# Shaping a nanobody against a GntR regulator

The target was regulatory protein GntR HTH from Sulfobacillus.

Target sequence: MDSPMATRIDLMVQRYREAIVTKRLKPGDTLDVAEEARRLNAPIARVRQAFRILANLGLVSLEPGGQVVVQPNTLQSLQSLEFDLTRRRA

Starting nanobody, numbered sequentially rather than by an antibody scheme: QVQLQESGGGLVQPGGSLRLSCAASGRTSSTVIVGWFRQAPGKGREFVASIGVNSGIADYTDSVKGRFTISRDNAKNTMYLQMNNLKPEDTATYYCARWGYLRSVLSPEGYAHWGQGTQVTVSS

Computed backbone of the complex, before any changes:
């Protein structure tokens, strides 16, 4: 079995990223941590950590009161990462 | 390219404190997430803490929560790790790193640029 916490959280992040980039989750959509934890059969703490990472990537915002909102301009964030990756060769 | 330089390591007694610094130079404008990893002898690098450059949201491995605080001075392109109540199990080489891949944030494989490391030794 995988290193359980780190690997599973990273997989969650990847799947939300894909949903956001492909517009299955649209700007303005909200995500409920408890509902997502039930849907994914995952501890709430893991889902919260995944959302913190997504917020650090600029893909969601963590609003007052704990609401999670999908952000606009995700393409610009991805373009910035792609630009950095094409220049990271050193 | 990005260059990262850690400083602030040393020898401390259990219960002591250290503040690590990670200065970034070169092209830093597209940096999104920066983090700290540590490596004890004979072990792989493990995640300690990360912070979003724009959001300021921190994350920590469970064993350091409440004792370590990550922060960043964006004007100086410098990240800090304040380590309080240090324990012998915190002994390791500490590396700062810049996330550079569209993959793992909590694993070393997602990080493209690494510092040289700074030694932290907590002796009983």
């Amino acid at each position: 079995m995988d290193s359980p916490m780190a690997t599973r959280i990273d997989l969650m992040v990847q799947r939300y990223r894909e949903a956001i980039v492909t517009k299955r989750l649209k700007p303005g959509d909200t995500l409920d941590v408890a509902e997502e934890a039930r849907r994914l059969n995952a501890p709430i703490a893991r889902v919260r950590q995944a959302f913190r990472i997504l917020a650090n990537l600029g893909l969601v915002s963590l609003e007052p009161g704990g609401q999670v909102v999908v952000q606009p301009n995700t393409l610009q964030s991805l373009q910035s990462l792609e630009f950095d990756l094409t220049r990271r060769r050193a | 390219q990005v260059q990262l330089q850690e400083s602030g390591g040393g020898l401390v007694q259990p219960g002591g404190s250290l503040r690590l610094s990670c200065a970034a130079s070169g092209r830093t404008s597209s940096t999104v997430i920066v983090g700290w990893f540590r490596q004890a002898p004979g072990k792989g690098r493990e995640f300690v803490a990360s912070i979003g450059v724009n959001s300021g949201i921190a994350d920590y491995t469970d064993s350091v929560k409440g004792r370590f605080t990550i922060s960043r001075d964006n004007a100086k392109n410098t990240m800090y790790l304040q380590m309080n109540n240090l324990k012998p199990e915190d002994t390791a080489t500490y590396y700062c790193a810049r996330w550079g891949y569209l993959r793992s944030v909590l694993s070393p494989e997602g990080y493209a640029h690494w510092g040289q490391g700074t030694q932290v030794t907590v002796s009983s």

Nothing was measured in a lab; all structures and effects on binding were computed predictions.

## CDR2 and the middle of CDR3

The first step paired Ser30Gly with Asp59Arg in the nanobody, and the predicted interface was far worse, with no reliable binding pose. Ser30 had only grazed the target, whereas Asp59 had hydrogen-bonded to target Gln49 and formed a salt bridge with target Arg52. Reversing that charge plausibly turned attraction into repulsion.

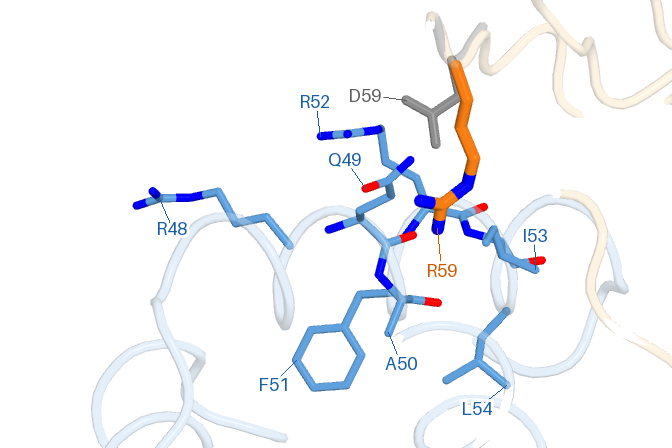
Asp59Arg overlaid on the earlier pose near target Gln49 and Arg52, with the old side chain gray, the new one orange and target residues blue. Dashes in these pictures mark polar contacts in a single prediction; the text goes by what most predictions agree on, which may be fewer bonds.

With Arg103Tyr and Ser104Arg, the complex was predicted to hold more tightly than the starting one, making this the current lead. The pose shifted, and Tyr103 rested against target Asp10 and Gln14, where arginine had only skimmed target Gln14 and Arg17. Arg104, like the serine before it, just brushed target Asp10.

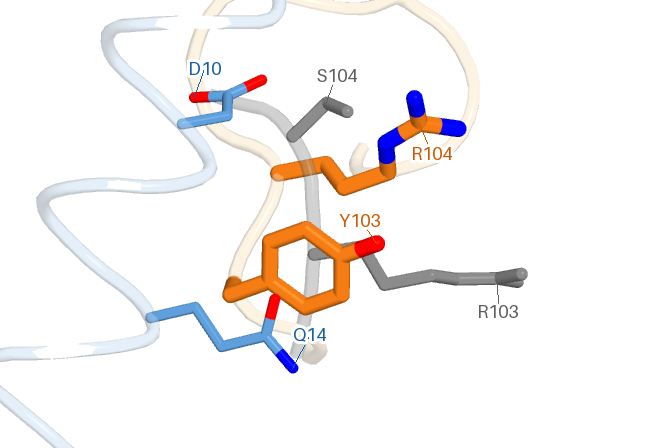
Arg103Tyr and Ser104Arg beside target Asp10 and Gln14.

For the Arg104Lys and Leu106Gly variant, predicted binding deteriorated sharply, and no convincing pose emerged. Leu106 had nestled against target Ala6, Ile9, Asp10 and Ile53. Glycine has no side chain to cover that largely hydrophobic patch, which seemed a likelier cause than the conservative change at 104.

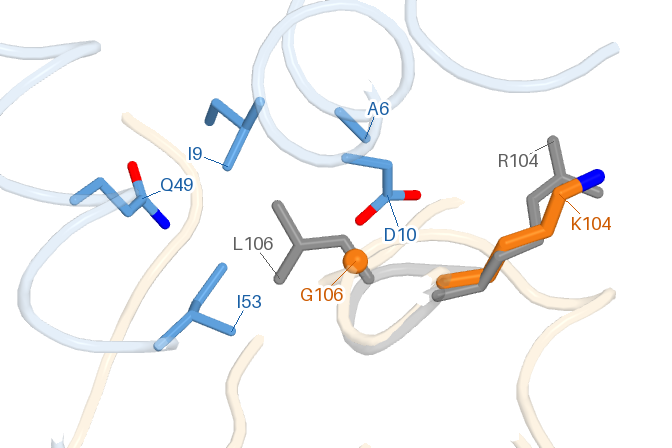
Leu106Gly and Arg104Lys with target Ala6, Ile9, Asp10 and Ile53.

The Gly52Ile and Ala58Asp variant showed much poorer modelled binding and could not be placed reliably. Gly52 had lightly touched target Asn56, as Ala58 had target Arg52. Isoleucine may have crowded the site or strained the loop, but such faint contacts settled little.

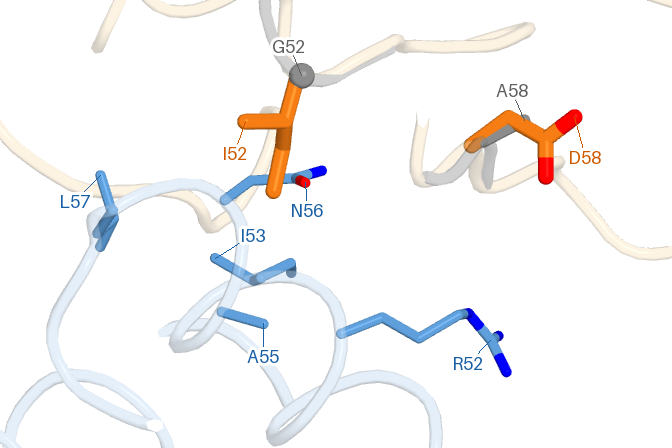
Gly52Ile and Ala58Asp overlaid on the earlier pose near target Arg52 and Asn56.

The sequence containing Ile57Val and Tyr101Gly was predicted to bind more loosely. In a shifted pose, the shorter Val57 kept its contact with target Arg52 and its backbone hydrogen bond to target Asn56, but no longer reached target Leu62. Gly101 gave up tyrosine's packing against target Leu85. Either loss could have mattered.

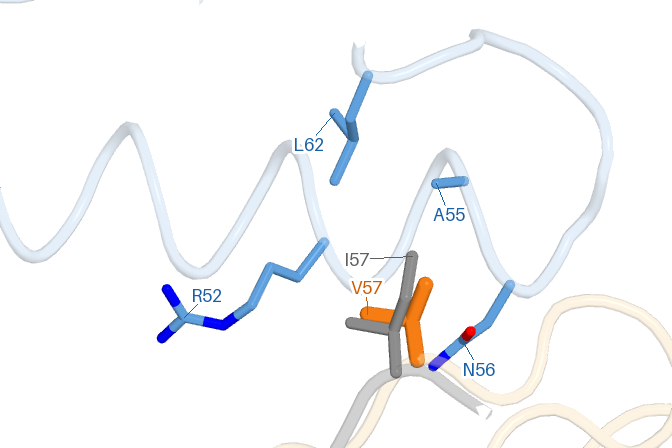
Ile57Val among target Arg52, Asn56 and Leu62.

Combining Gly52His with Tyr101Gln gave a far worse predicted interface and no dependable pose. Once again, a bulky residue replaced the glycine near target Asn56, although removing the aromatic ring that lay against target Leu85 may also have contributed.

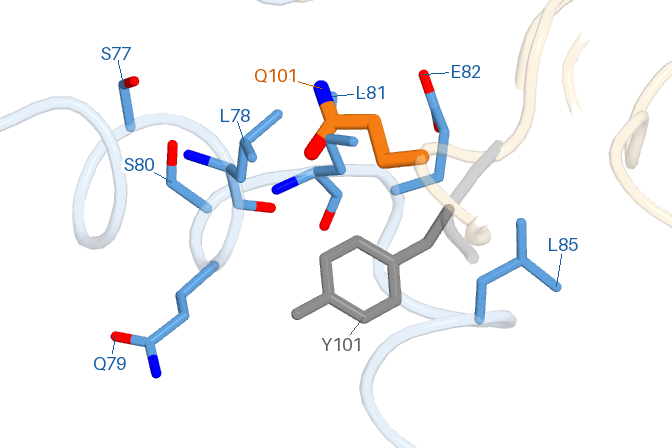
Tyr101Gln overlaid on the earlier pose near target Leu81 and Leu85.

## Around target Leu57 and Arg17

With Val32Ile and Trp99Tyr, the complex was computed to bind more tightly, and the variant became the current lead. Both positions stayed against target Leu57, though 99 lost target Leu81. As the pose shifted, binder Tyr103 left target Gln14 for Leu57 and Leu59, and the backbone of binder Leu102 hydrogen-bonded to that glutamine. The benefit may have come from this wider rearrangement.

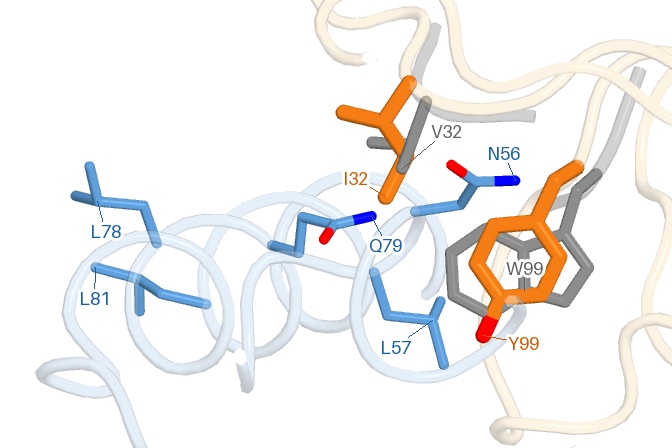
Val32Ile and Trp99Tyr near target Leu57 and Leu81.

For the variant carrying Tyr101Gly, Leu102Gly and Ser107Ala, predicted binding improved, and all three substitutions were kept. The nanobody resettled with both glycine backbones hydrogen-bonded to target Arg17. Binder Tyr99 also bonded to that arginine, Arg104 bonded to target Thr7, and Tyr103 returned to target Gln14. These gains apparently outweighed losses that included Tyr101's contact with target Phe83 and Ser107's hydrogen bonds to target Asp10. Tyr101Gly had earlier been part of a losing pair, so its companions or its setting evidently mattered.

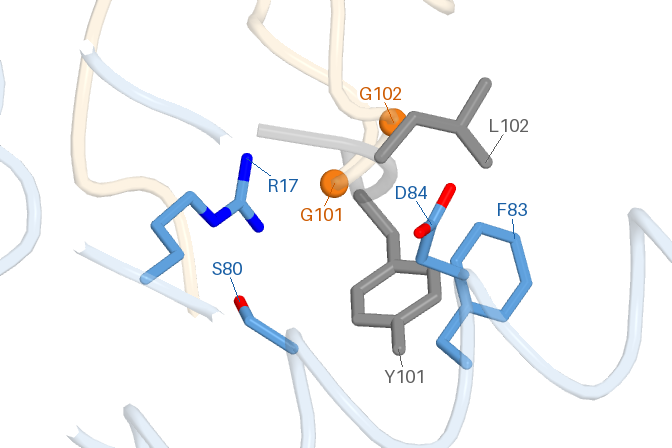
Tyr101Gly and Leu102Gly near target Arg17 and Phe83.

## CDR3 along target Asp10, and the neighbouring loops

The Tyr103Pro and Arg104Ser variant showed poorer predicted binding. In the current lead, Arg104 formed salt bridges with target Asp2 and Asp10 alongside its bond to target Thr7, and serine kept none of these. Proline lost the packing against target Gln14, while binder Gly101 lost its bond to target Arg17.

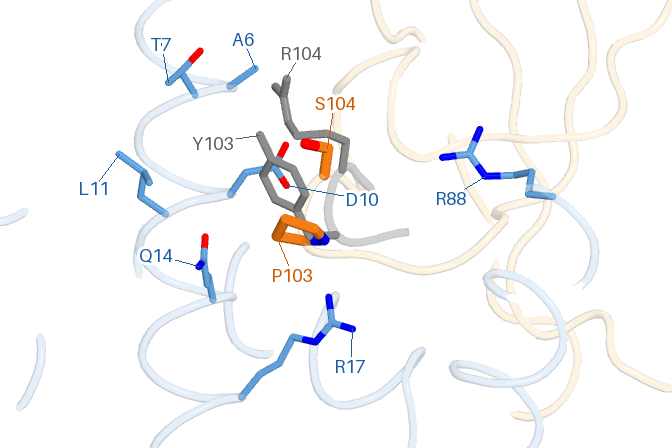
Tyr103Pro and Arg104Ser with target Thr7, Asp10 and Gln14.

The sequence containing Gly52Ala, Tyr99Arg and Val105Ile was expected to bind far more loosely, with no trustworthy pose. Tyr99 had hydrogen-bonded to target Arg17 and leaned on target Leu57, an awkward setting for a positive charge. Extra bulk at 52, or at 105 against target Ile53, could also have been responsible.

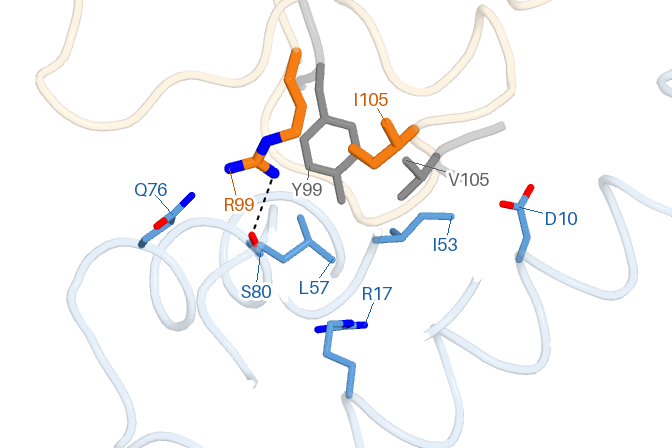
Val105Ile and Tyr99Arg with target Asp10, Arg17, Ile53 and Leu57.

For Ile32Val, Ile57Val and Leu106Thr together, the modelled interface was much worse, and the pose became uncertain. Each substitution trimmed a hydrophobic side chain: Ile32 had met target Leu57, Ile57 target Leu62, and Leu106 the patch around target Ile9. Small, polar threonine probably suited that patch poorly.

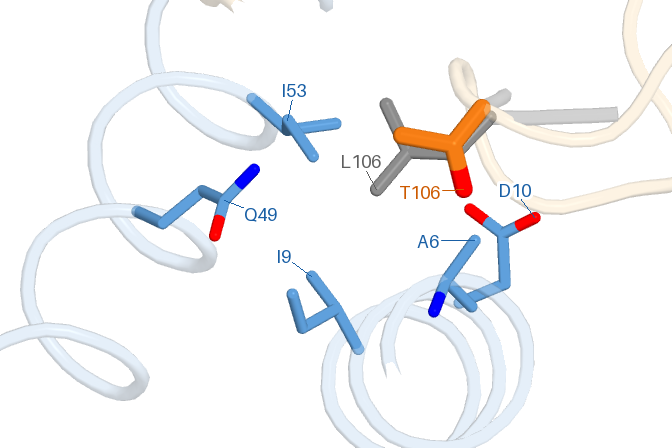
Leu106Thr overlaid on the earlier pose near target Ala6, Ile9 and Ile53.

With Ile57Val, Tyr103Leu and Arg104Ser, the complex was predicted to hold far less tightly than the current lead. Val57 and Leu103 preserved their predecessors' contacts, but Ser104 again forfeited the salt bridges to target Asp2 and Asp10, making it the main suspect. Farther away, binder Asp62 lost its salt bridge with target Arg46.

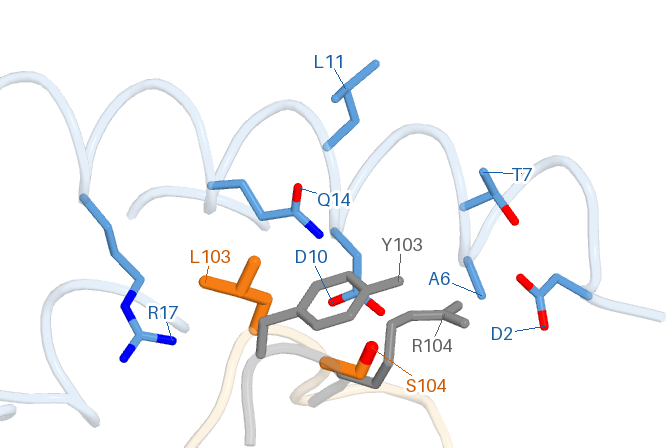
Tyr103Leu and Arg104Ser with target Asp2, Thr7, Asp10 and Gln14.

For the Ser55Thr and Tyr103Trp variant, computed binding improved, and it became the current lead. Thr55 maintained the hydrogen bond to target Asn56. Tryptophan spread across target Asp10, Leu11 and Gln14, where tyrosine had covered only Gln14. The broader ring plausibly explained the gain, even though binder Gly101 lost its bond to target Arg17.

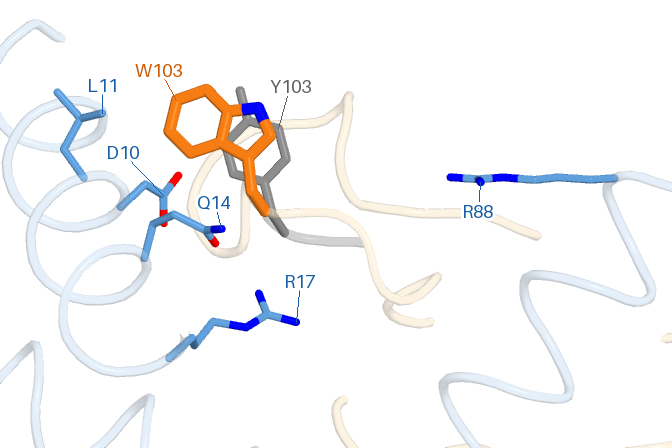
Tyr103Trp beside target Asp10, Leu11 and Gln14.

## The target helix from Gln49 to Leu57

The Ile33Lys and Asp59Thr variant showed far poorer predicted binding, without a credible pose. Lysine brought a charge to where Ile33 had rested on target Asn56 and Leu57, and threonine removed the charge that paired with target Arg52. Either could have disrupted the interface.

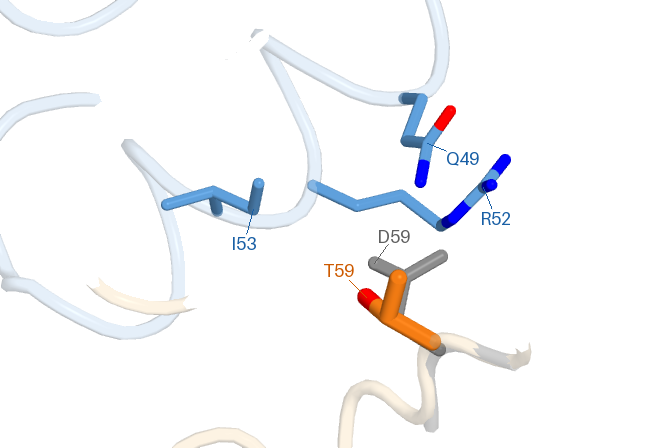
Asp59Thr overlaid on the earlier pose near target Gln49, Arg52 and Ile53.

The sequence containing Ser30Asn and Ile33Leu was predicted to bind about as tightly as the current lead, which stayed in place. Leu33 held on to target Asn56 but lost target Leu57, while Asn30 picked up a glancing contact with target Gln76. This edge of the interface seemed to tolerate mild changes.

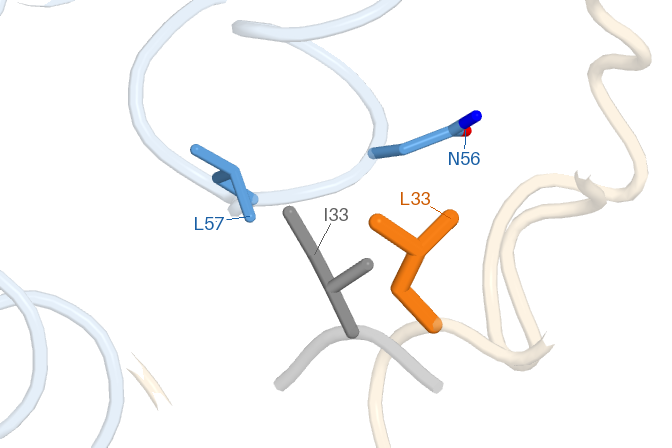
Ile33Leu beside target Asn56 and Leu57.

For the Asp59Phe and Trp103Tyr variant, the predicted interface was worse. Phenylalanine lay against target Gln49 and Ile53 but could supply neither aspartate's hydrogen bond nor its salt bridge, and the smaller ring at 103 lost target Asp10. New backbone bonds, from binder Ala58 to target Arg52 and binder Gly101 to target Arg17, apparently did not compensate.

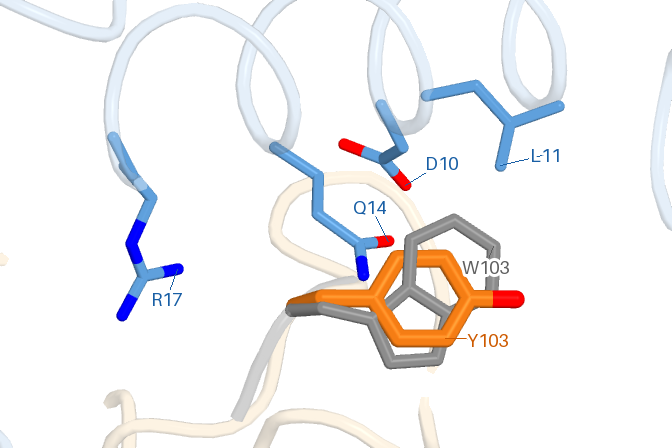
Trp103Tyr beside target Asp10, Leu11 and Gln14.

With Asp59Arg and Tyr99Leu, the complex was modelled as far weaker, and no reliable pose was found. Arginine again replaced the acidic partner of target Arg52, probably causing repulsion, while leucine lacked the hydroxyl that tyrosine could offer target Arg17.

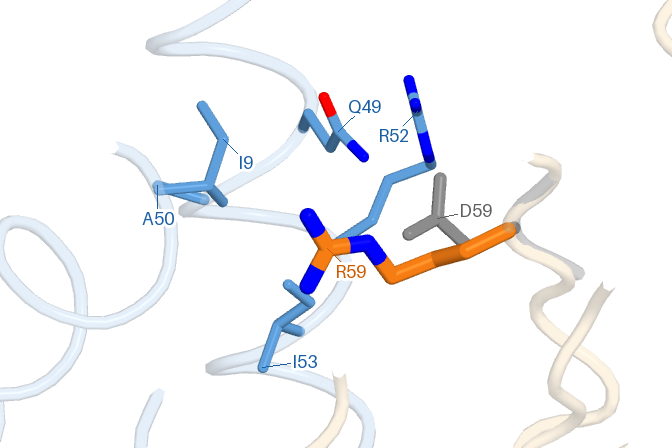
Asp59Arg overlaid on the earlier pose near target Gln49, Arg52 and Ile53.

## CDR3 and the target's amino-terminal end

For the Ala58Trp and Val105His variant, predicted binding deteriorated. His105 kept the backbone bond to target Asp10 and added target Val13 and Leu57 to its contact with Ile53, while Trp58 merely brushed target Arg52. Burying a polar ring among hydrophobic residues may have been costly, and the salt bridge from binder Asp62 to target Arg46 also disappeared.

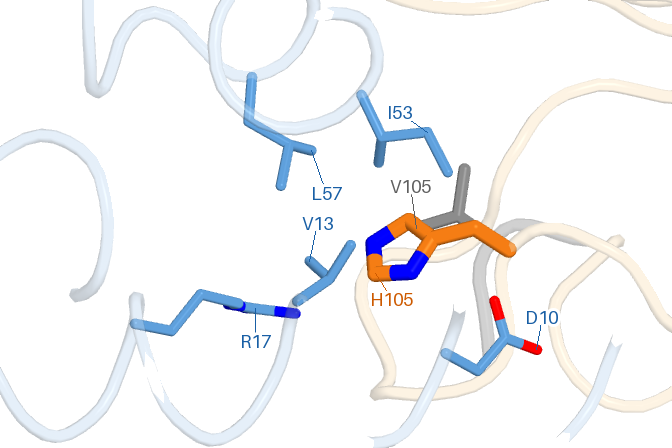
Val105His among target Asp10, Val13, Ile53 and Leu57.

The sequence containing Asn54Phe and Ala107Arg was predicted to bind much more loosely. Position 54 made no lasting contact before or after, and Arg107 only skimmed target Asp2, Ala6, Thr7 and Asp10. The pose shifted, breaking binder Arg104's links to target Asp2 and Thr7 and binder Tyr99's bond to target Arg17. The new arginine may have competed with Arg104 for the same surface.

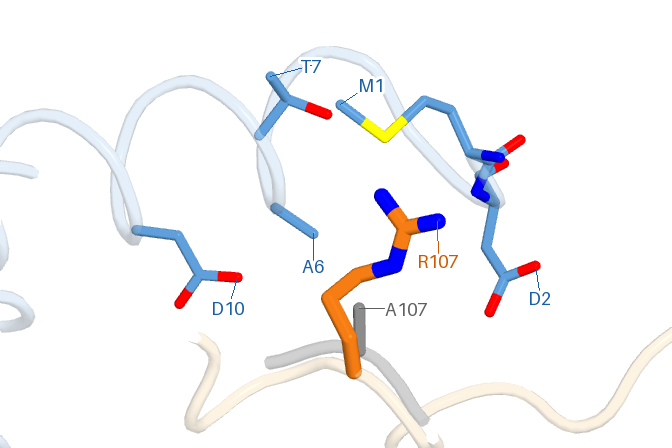
Ala107Arg near target Asp2, Ala6, Thr7 and Asp10.

## The whole interface

The best design was the one reached with Ser55Thr and Tyr103Trp, and its predicted binding was far better than the starting nanobody's. Relative to that start, it carried Val32Ile, Ser55Thr, Trp99Tyr, Tyr101Gly, Leu102Gly, Arg103Trp, Ser104Arg and Ser107Ala.

Final sequence: QVQLQESGGGLVQPGGSLRLSCAASGRTSSTIIVGWFRQAPGKGREFVASIGVNTGIADYTDSVKGRFTISRDNAKNTMYLQMNNLKPEDTATYYCARYGGGWRVLAPEGYAHWGQGTQVTVSS

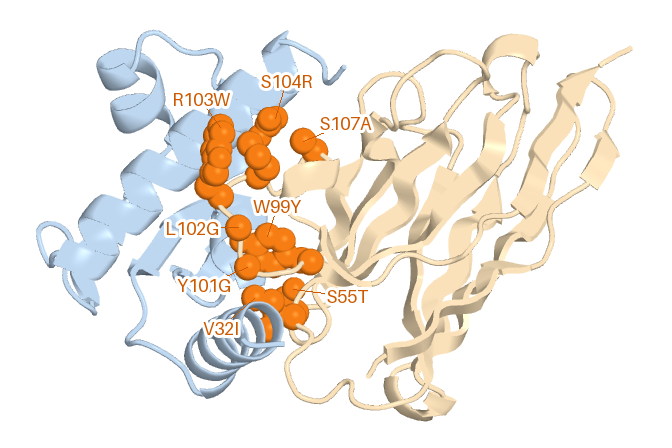
The final complex, with the target pale blue, the binder pale orange and side chains that differ from the start as orange spheres.

Because substitutions always came in groups, the preferences of single positions remained inferences. In CDR3, the predictions favored a broad aromatic ring at 103 over target Asp10, Leu11 and Gln14, and arginine at 104 pairing with target Asp2 and Asp10. They favored keeping hydrophobic Val105 and Leu106 against target Ile53, with their backbones bonded to target Asp10. Around target Arg17, they preferred hydrogen bonds from binder Tyr99 and from the backbone of a glycine-rich turn.

In the other loops, the predictions favored aliphatic side chains at 32, 33 and 57 along target Asn56, Leu57 and Leu62, and a small hydroxyl residue at 55 for target Asn56. Aspartates at binder 59 and 62 complemented target Arg52 and Arg46. The changes to avoid, as modelled, were enlarging Gly52, shortening Ile57 or Leu106, removing the charge at 59 or 104, and adding positive charge at 33, 59, 99 or 107.